Side-chain recognition between a nanobody and tubulin-specific chaperone A

The target is tubulin-specific chaperone A from Morchella, possibly a single domain of the protein: MLFRLTARSLLTPRAPPTRTLASTSFSGRNPVDIKVDEISEQYAIAKDELEIAVEETEKRSIYAADDRATVREELEKLENLYRDSVSTLPAEQGEEIRRRVEQRIREFRNAVQELNKADLED

The binder is a nanobody of 125 residues, which starts as: QVQLVESGGGSVQAGGSLRLSCVASGDTSSIRALGWFRQAPGKEREGVAALRTRSGATYYADSVKGRFTVSLDNAKNTVYLQMNSLKPEDTALYYCAAEPYGSGSGGPFGGFAYWGQGTQVTVSA

In silico complex, binder last:
């Protein structure tokens, strides 16, 4: 008589899928990287506006004061995004954000302060 | 390439309002600014209003400040010009225009490289 009637009865249940690590379920984007990307995008927008405002200020364009005001608005957005990112994450993650972006933001803030001196000459 | 199609022009009496629309299509992610220009008969084309697409910053010619408003609906890729308190001197052919990144040009009305066909606005006294 034959053999084998039990082998495929699946006496060994297939193990349930192991818990997928969060990184595999969400494709590797941790909160720090997401925030740094957001900050970097806002920085690029603000920097483009700063370059325009510097050029227009040097030319004494009738639009220069408006461009300087735009830069101040974009800096405010950048500062808020940075501050919120650092304060809403655990301290270790907030410190990593600070290490990755703070120097750029500080240098940009200083450049805007220097540019704003032109408001006194207008 | 970017295509721009204006609409909303027409005739109106002084003090009236019109809203111009411009639908942008094609490679719109490459556009730094959208704007409105106008050209009256016998005059040079002049910038009227412009909007930077990423910052939302707006710029106006002095002659229209407080009367005209430019806005953008990103979902529809449509820029608008709301024209209030219209005057006979606002009579012109109005163009929608787009400034690509990298144009290297001076000021909020420089560097516009893509142009619509124009829509006529006529304001009667």
């Amino acid at each position: 008589m034959l053999f084998r009637l039990t082998a495929r009865s699946l006496l060994t249940p297939r193990a349930p899928p192991t818990r997928t690590l969060a990184s595999t379920s969400f494709s590797g984007r941790n909160p720090v990287d997401i925030k740094v990307d957001e900050i970097s995008e806002q920085y690029a927008i603000a920097k483009d506006e700063l370059e325009i405002a510097v050029e227009e200020t040097e030319k004494r364009s009738i639009y220069a004061a408006d461009d300087r005001a735009t830069v101040r608005e974009e800096l405010e957005k950048l500062e808020n995004l940075y501050r919120d990112s650092v304060s809403t994450l655990p301290a270790e993650q907030g410190e990593e954000i600070r290490r990755r972006v703070e120097q750029r933001i500080r240098e940009f803030r200083n450049a805007v302060q220097e540019l704003n001196k032109a408001d006194l000459e207008d | 390439q970017v295509q721009l199609v204006e609409s909303g022009g027409g005739s109106v009496q002084a003090g009236g309002s019109l809203r111009l629309s411009c639908v942008a299509s094609g490679d719109t992610s490459s556009i730094r600014a959208l704007g409105w220009f106008r050209q009256a008969p016998g005059k040079e084309r002049e910038g009227v209003a412009a909007l930077r697409t990423r910052s939302g910053a707006t710029y106006y010619a002095d002659s229209v400040k407080g009367r005209f408003t430019v806005s953008l609906d990103n979902a529809k890729n449509t820029v608008y010009l709301q024209m209030n308190s219209l005057k006979p001197e606002d009579t012109a052919l109005y163009y929608c225009a787009a400034e690509p990144y990298g144009s290297g040009s001076g000021g909020p009305f420089g560097g516009f490289a893509y142009w619509g066909q124009g829509t006529q606005v006529t304001v009667s006294a």

The site is mostly helical and strongly acidic. Target residues Asp48, Glu49, Glu55, Glu56, Asp66, Asp67 and Glu74 supply negative charge, while Ile45, Ile52, Tyr63 and Thr70 offer uncharged surface. Numbering runs sequentially along each chain and follows no antibody scheme. Every structure described here, and every gain, loss or tie in affinity, is computed rather than measured. Substitutions are always in the binder, and the parent sequence is the best design so far.

The first mutant changes Tyr59 to Asn in CDR2 of the starting design, which has no reliable pose from which to read contacts. The complex is predicted to be far tighter, and the mutant becomes the parent sequence. Asn59 rests against target Tyr63 and hydrogen-bonds to Asp67. A short amide probably fits where the phenol does not, while offering a donor to the carboxylate.

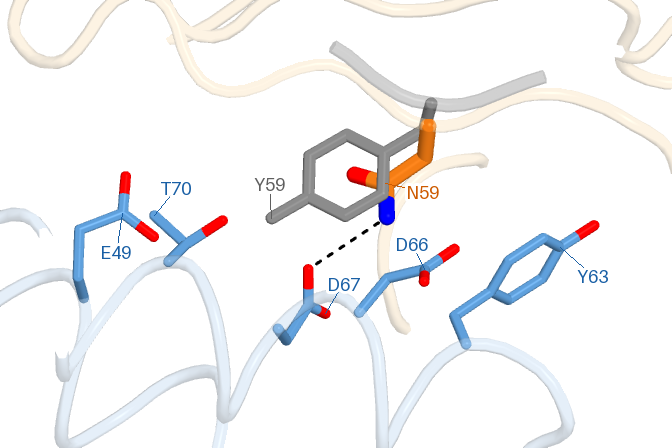
Tyr59 to Asn near target Tyr63 and Asp67, with the old side chain gray, the new one orange and target residues blue. The close-ups each come from a single predicted structure, whose polar contacts are dashed; the text counts only contacts that most of the models share.

Pro108 in CDR3 lies against target Glu56 and Tyr63. Against the parent sequence, the Pro108 to Tyr mutant loses heavily on predicted affinity. Tyrosine hydrogen-bonds to target Thr70, but the proline's contacts go, along with the binder's Asn59 bond to Asp67 and its framework Lys65 salt bridge to Asp66. The large ring seems to unsettle its neighbours.

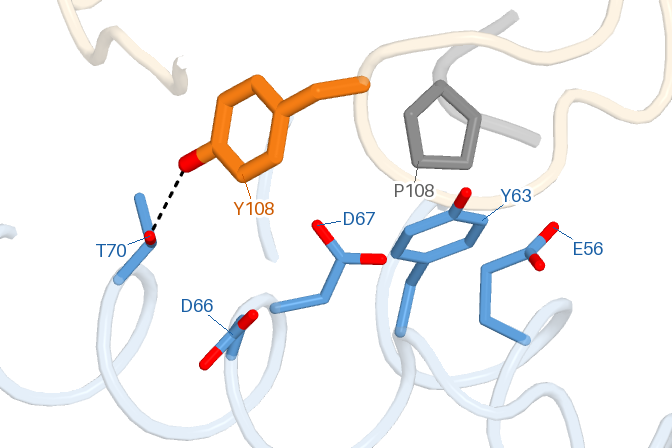
Pro108 to Tyr, with target Glu56, Tyr63 and Thr70.

Arg32 in CDR1 forms a salt bridge with target Asp48 and leans on Ile52. Changing Arg32 to Ala sharply decreases the computed affinity. No credible pose remains, plausibly because a methyl group supplies neither the charge nor the reach.

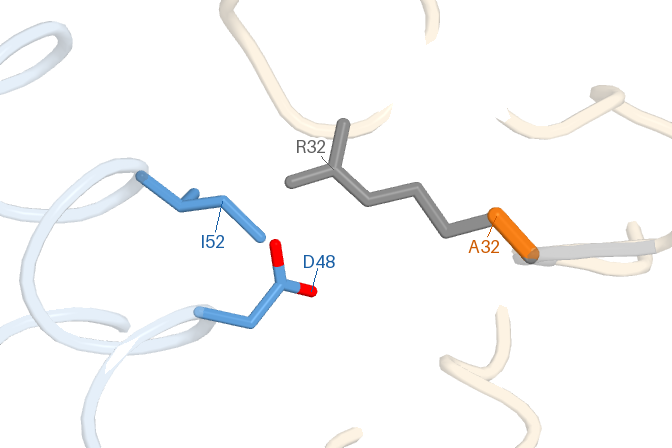
Arg32 to Ala laid onto the parent pose, with target Asp48 and Ile52.

Arg52 in CDR2 pairs with target Glu49 and Asp67 and packs against Glu49 and Ile52. The Arg52 to Lys substitution greatly weakens predicted affinity and leaves the pose uncertain. Since the charge is conserved, the likely loss is the broad guanidinium group, which spans two carboxylates more readily than an amine can.

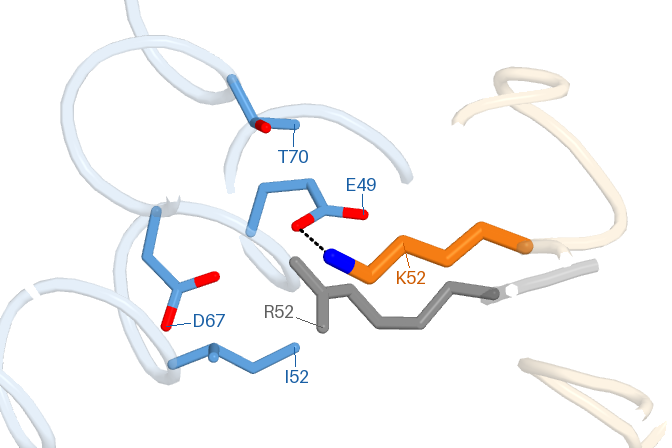
Arg52 to Lys, with target Glu49, Ile52 and Asp67.

The next mutant changes Pro108 to Leu, again at the contact with target Glu56 and Tyr63. Its complex is predicted to be looser than the parent's. In a shifted pose, leucine still meets Tyr63 and makes a backbone hydrogen bond to Glu56. Hydrophobic contact evidently falls short, and proline's rigidity may help shape the loop.

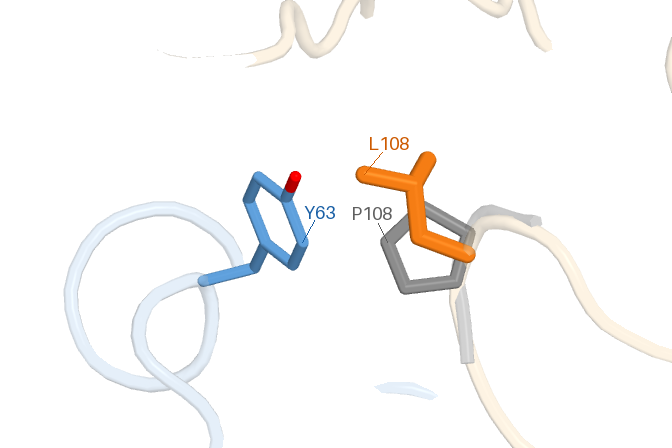
Pro108 to Leu near target Tyr63, with the old binder laid onto the new pose.

Arg32 to Gly removes the side chain that touches target Asp48 and Ile52. This mutant loses to the parent sequence by a wide margin in modelled affinity. Like the alanine mutant, it finds no dependable pose, suggesting that this parent relies on the arginine.

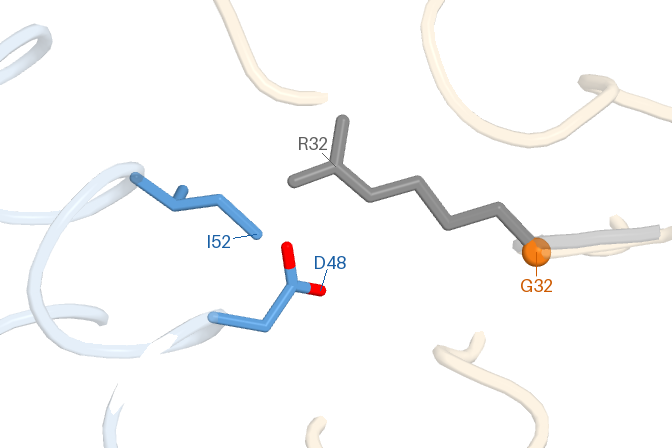
Arg32 to Gly laid onto the parent pose, with target Asp48 and Ile52.

Ser55 in CDR2 hydrogen-bonds to target Glu49 and nestles against both it and Glu74. Changing Ser55 to Gly decreases the expected affinity steeply. The binder can no longer be placed with confidence, perhaps because the hydroxyl is gone and the loop is more flexible.

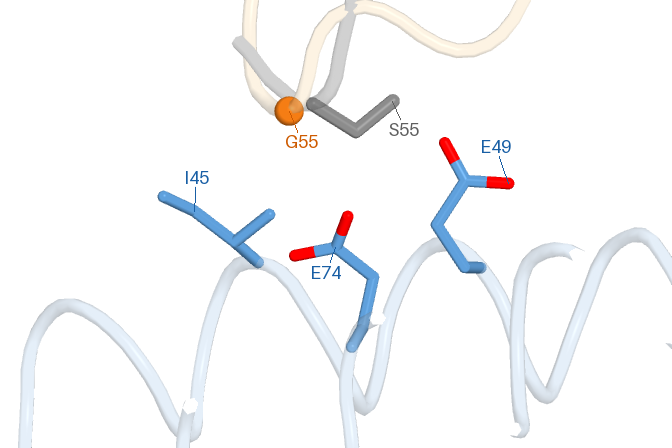
Ser55 to Gly laid onto the parent pose, with target Glu49 and Glu74.

Ser105 in CDR3 only grazes target Glu55. The Ser105 to Lys substitution leaves predicted affinity about as it is, and the serine stays. Lysine lies along Glu55 without forming a salt bridge, so its charge apparently earns little.

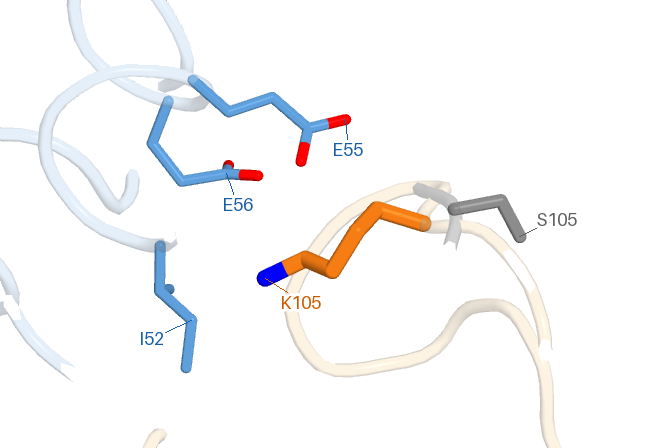
Ser105 to Lys, with target Ile52, Glu55 and Glu56.

Asn59 to Val replaces the amide that contacts target Tyr63 and Asp67 with a hydrocarbon of similar size. The complex is predicted to be much looser. Valine keeps the Tyr63 contact but cannot hydrogen-bond to Asp67. The pose moves, and binder Lys65 loses Asp66, although Ser105 gains a hydrogen bond to Glu56. Position 59 appears to need polarity as well as compactness.

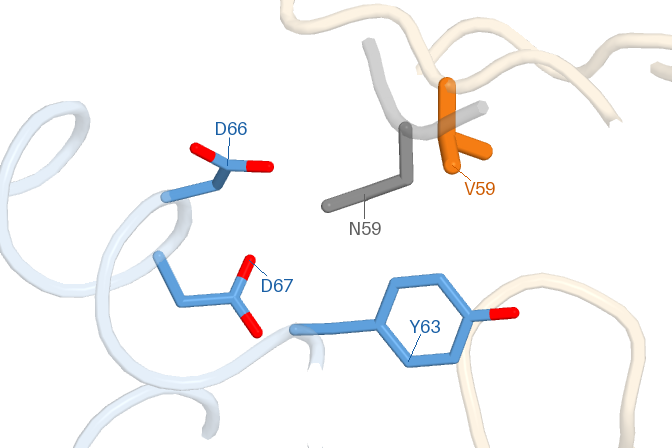
Asn59 to Val, with target Tyr63, Asp66 and Asp67.

Pro108 to Arg puts a charge where proline meets target Glu56 and Tyr63. Against the parent sequence, the mutant loses on computed affinity. Arginine touches Tyr63 and pairs with Asp67, but three binder contacts disappear: Asn59 with Asp67, Lys65 with Asp66, and Phe109 with Tyr63. The new salt bridge seems to cost more than it returns.

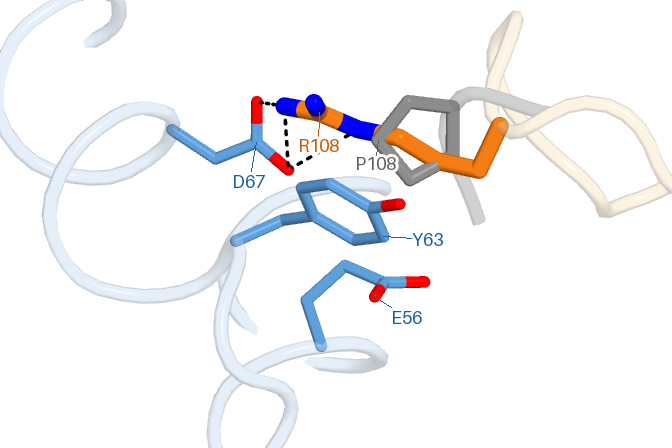
Pro108 to Arg, with target Glu56, Tyr63 and Asp67.

Ala57 in CDR2 sits against target Thr70. Changing Ala57 to Lys does not appreciably alter the predicted affinity, and the alanine is retained. Lysine keeps that contact and adds a salt bridge to Asp66. Elsewhere, binder Arg54 takes over target Asp48 from Arg32 but leaves Ile45, Ser105 gains hydrogen bonds to Glu55 and Glu56, and Asn59 loses its bond to Asp67. These exchanges probably cancel.

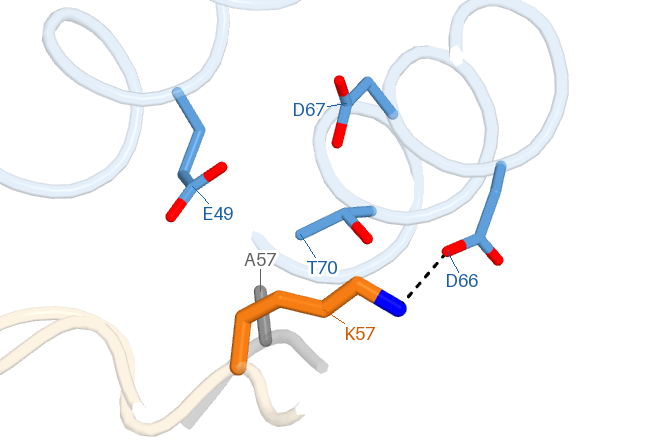
Ala57 to Lys, with target Asp66, Asp67 and Thr70.

Gly107 in CDR3 hydrogen-bonds through its backbone to target Glu56. The Gly107 to Asp substitution severely weakens modelled affinity. No convincing pose emerges. Any side chain may crowd this close approach, and a carboxylate would also be repelled by the acidic surface.

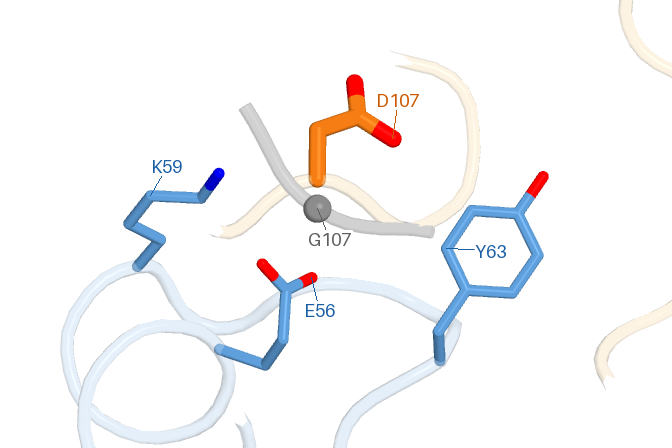
Gly107 to Asp laid onto the parent pose, with target Glu56, Lys59 and Tyr63.

Ser105 to Tyr sets an aromatic ring at the position that brushes target Glu55. The complex is predicted to be tighter, and this mutant becomes the parent sequence, carrying Asn59 with it. Tyr105 packs against target Ile52 and Glu56. As the pose adjusts, binder Arg32 gives up Asp48 and Ile52, and Arg54 pairs with Asp48. The ring probably covers nonpolar surface that neither serine nor lysine uses.

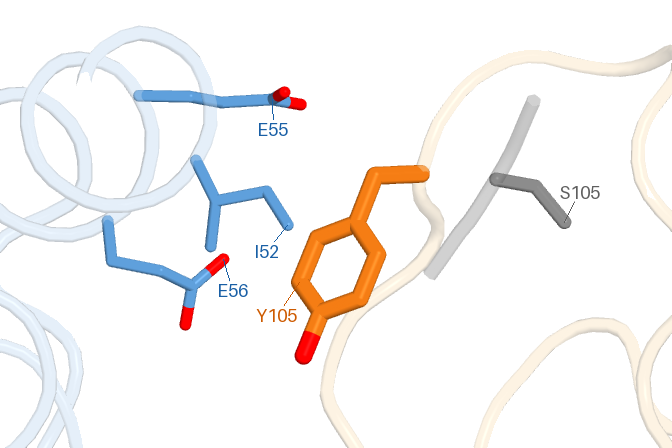
Ser105 to Tyr near target Ile52, Glu55 and Glu56, with the old binder laid onto the new pose.

Gly107 now makes only slight contact with target Glu56 and Lys59. Against the new parent sequence, the Gly107 to Arg mutant loses on predicted affinity. Arginine reaches Ile52, the pose shifts, and binder Tyr105 loses both its packing partners, while Asp48 passes from Arg54 back to Arg32. With side chains of either charge faring worse, glycine's small size or backbone freedom is probably what matters.

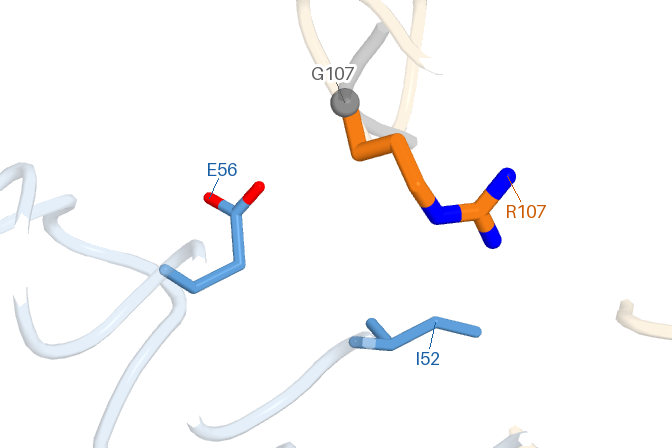
Gly107 to Arg, with target Ile52 and Glu56.

Ser55 to Lys offers a positive charge to target Glu49 and Glu74, which the serine touches. The change greatly decreases the computed affinity, and no reliable pose is found. Taken with the glycine mutant, this suggests a snug space suited to a small hydroxyl-bearing side chain.

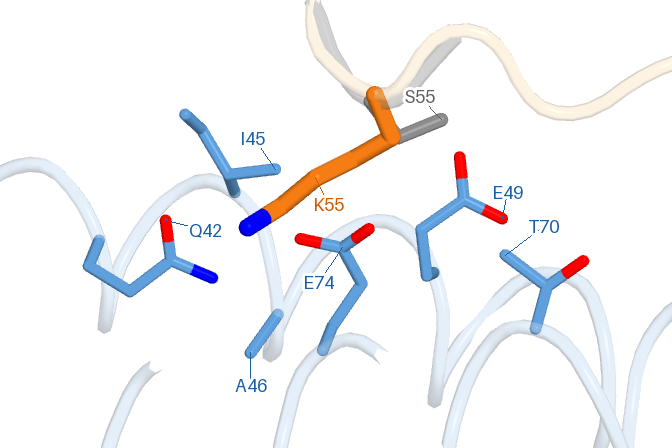
Ser55 to Lys laid onto the parent pose, with target Glu49 and Glu74.

Pro108, which in this parent rests on target Tyr63, is changed to Trp. The substitution strongly weakens predicted affinity. Tryptophan keeps Tyr63 and hydrogen-bonds to Asp67, and the displaced binder gains hydrogen bonds from Ser55 to Lys77, Asn59 to Asp66 and Tyr105 to Asp67. However, its Arg52 leaves Ile52, Asn59 leaves Tyr63, and Lys65 loses Asp66. Bulk here again seems to disrupt an arrangement that new hydrogen bonds cannot replace.

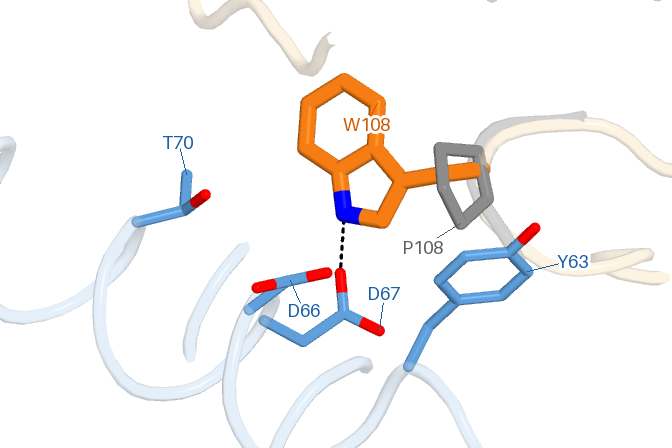
Pro108 to Trp near target Tyr63 and Asp67, with the old binder laid onto the new pose.

The best design combines Tyr59 to Asn with Ser105 to Tyr and is predicted to bind far better than the start, with moderate confidence in its interface: QVQLVESGGGSVQAGGSLRLSCVASGDTSSIRALGWFRQAPGKEREGVAALRTRSGATNYADSVKGRFTVSLDNAKNTVYLQMNSLKPEDTALYYCAAEPYGSGYGGPFGGFAYWGQGTQVTVSA

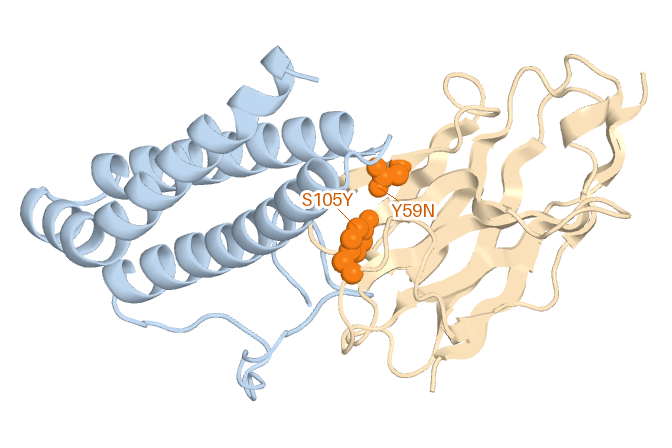
The final complex, with the target pale blue, the binder pale orange and the substituted side chains Asn59 and Tyr105 as orange spheres.

For this target, the predictions favor an interface centred on CDR2. Binder Arg52 spans target Glu49 and Asp67, Ser55 fits against Glu49 and Glu74, and Arg54 covers Ile45 and pairs with Asp48. Framework Lys65 adds a salt bridge to Asp66, while position 57, over Thr70, accepts alanine or lysine. Arg32 is worth keeping, although its removal is tested only before Tyr105 arrives and its contacts lapse. Target Tyr63 is best met by a compact, polar Asn59 together with Pro108 and Phe109, and target Ile52 and Glu56 by an aromatic ring at position 105.

The predictions disfavor lysine in place of Arg52, charged side chains at Gly107, glycine or lysine at Ser55, and larger residues at Pro108. Acidic as the site is, no added positive charge improves the modelled affinity, so a new salt bridge or hydrogen bond should be weighed against the contacts it displaces.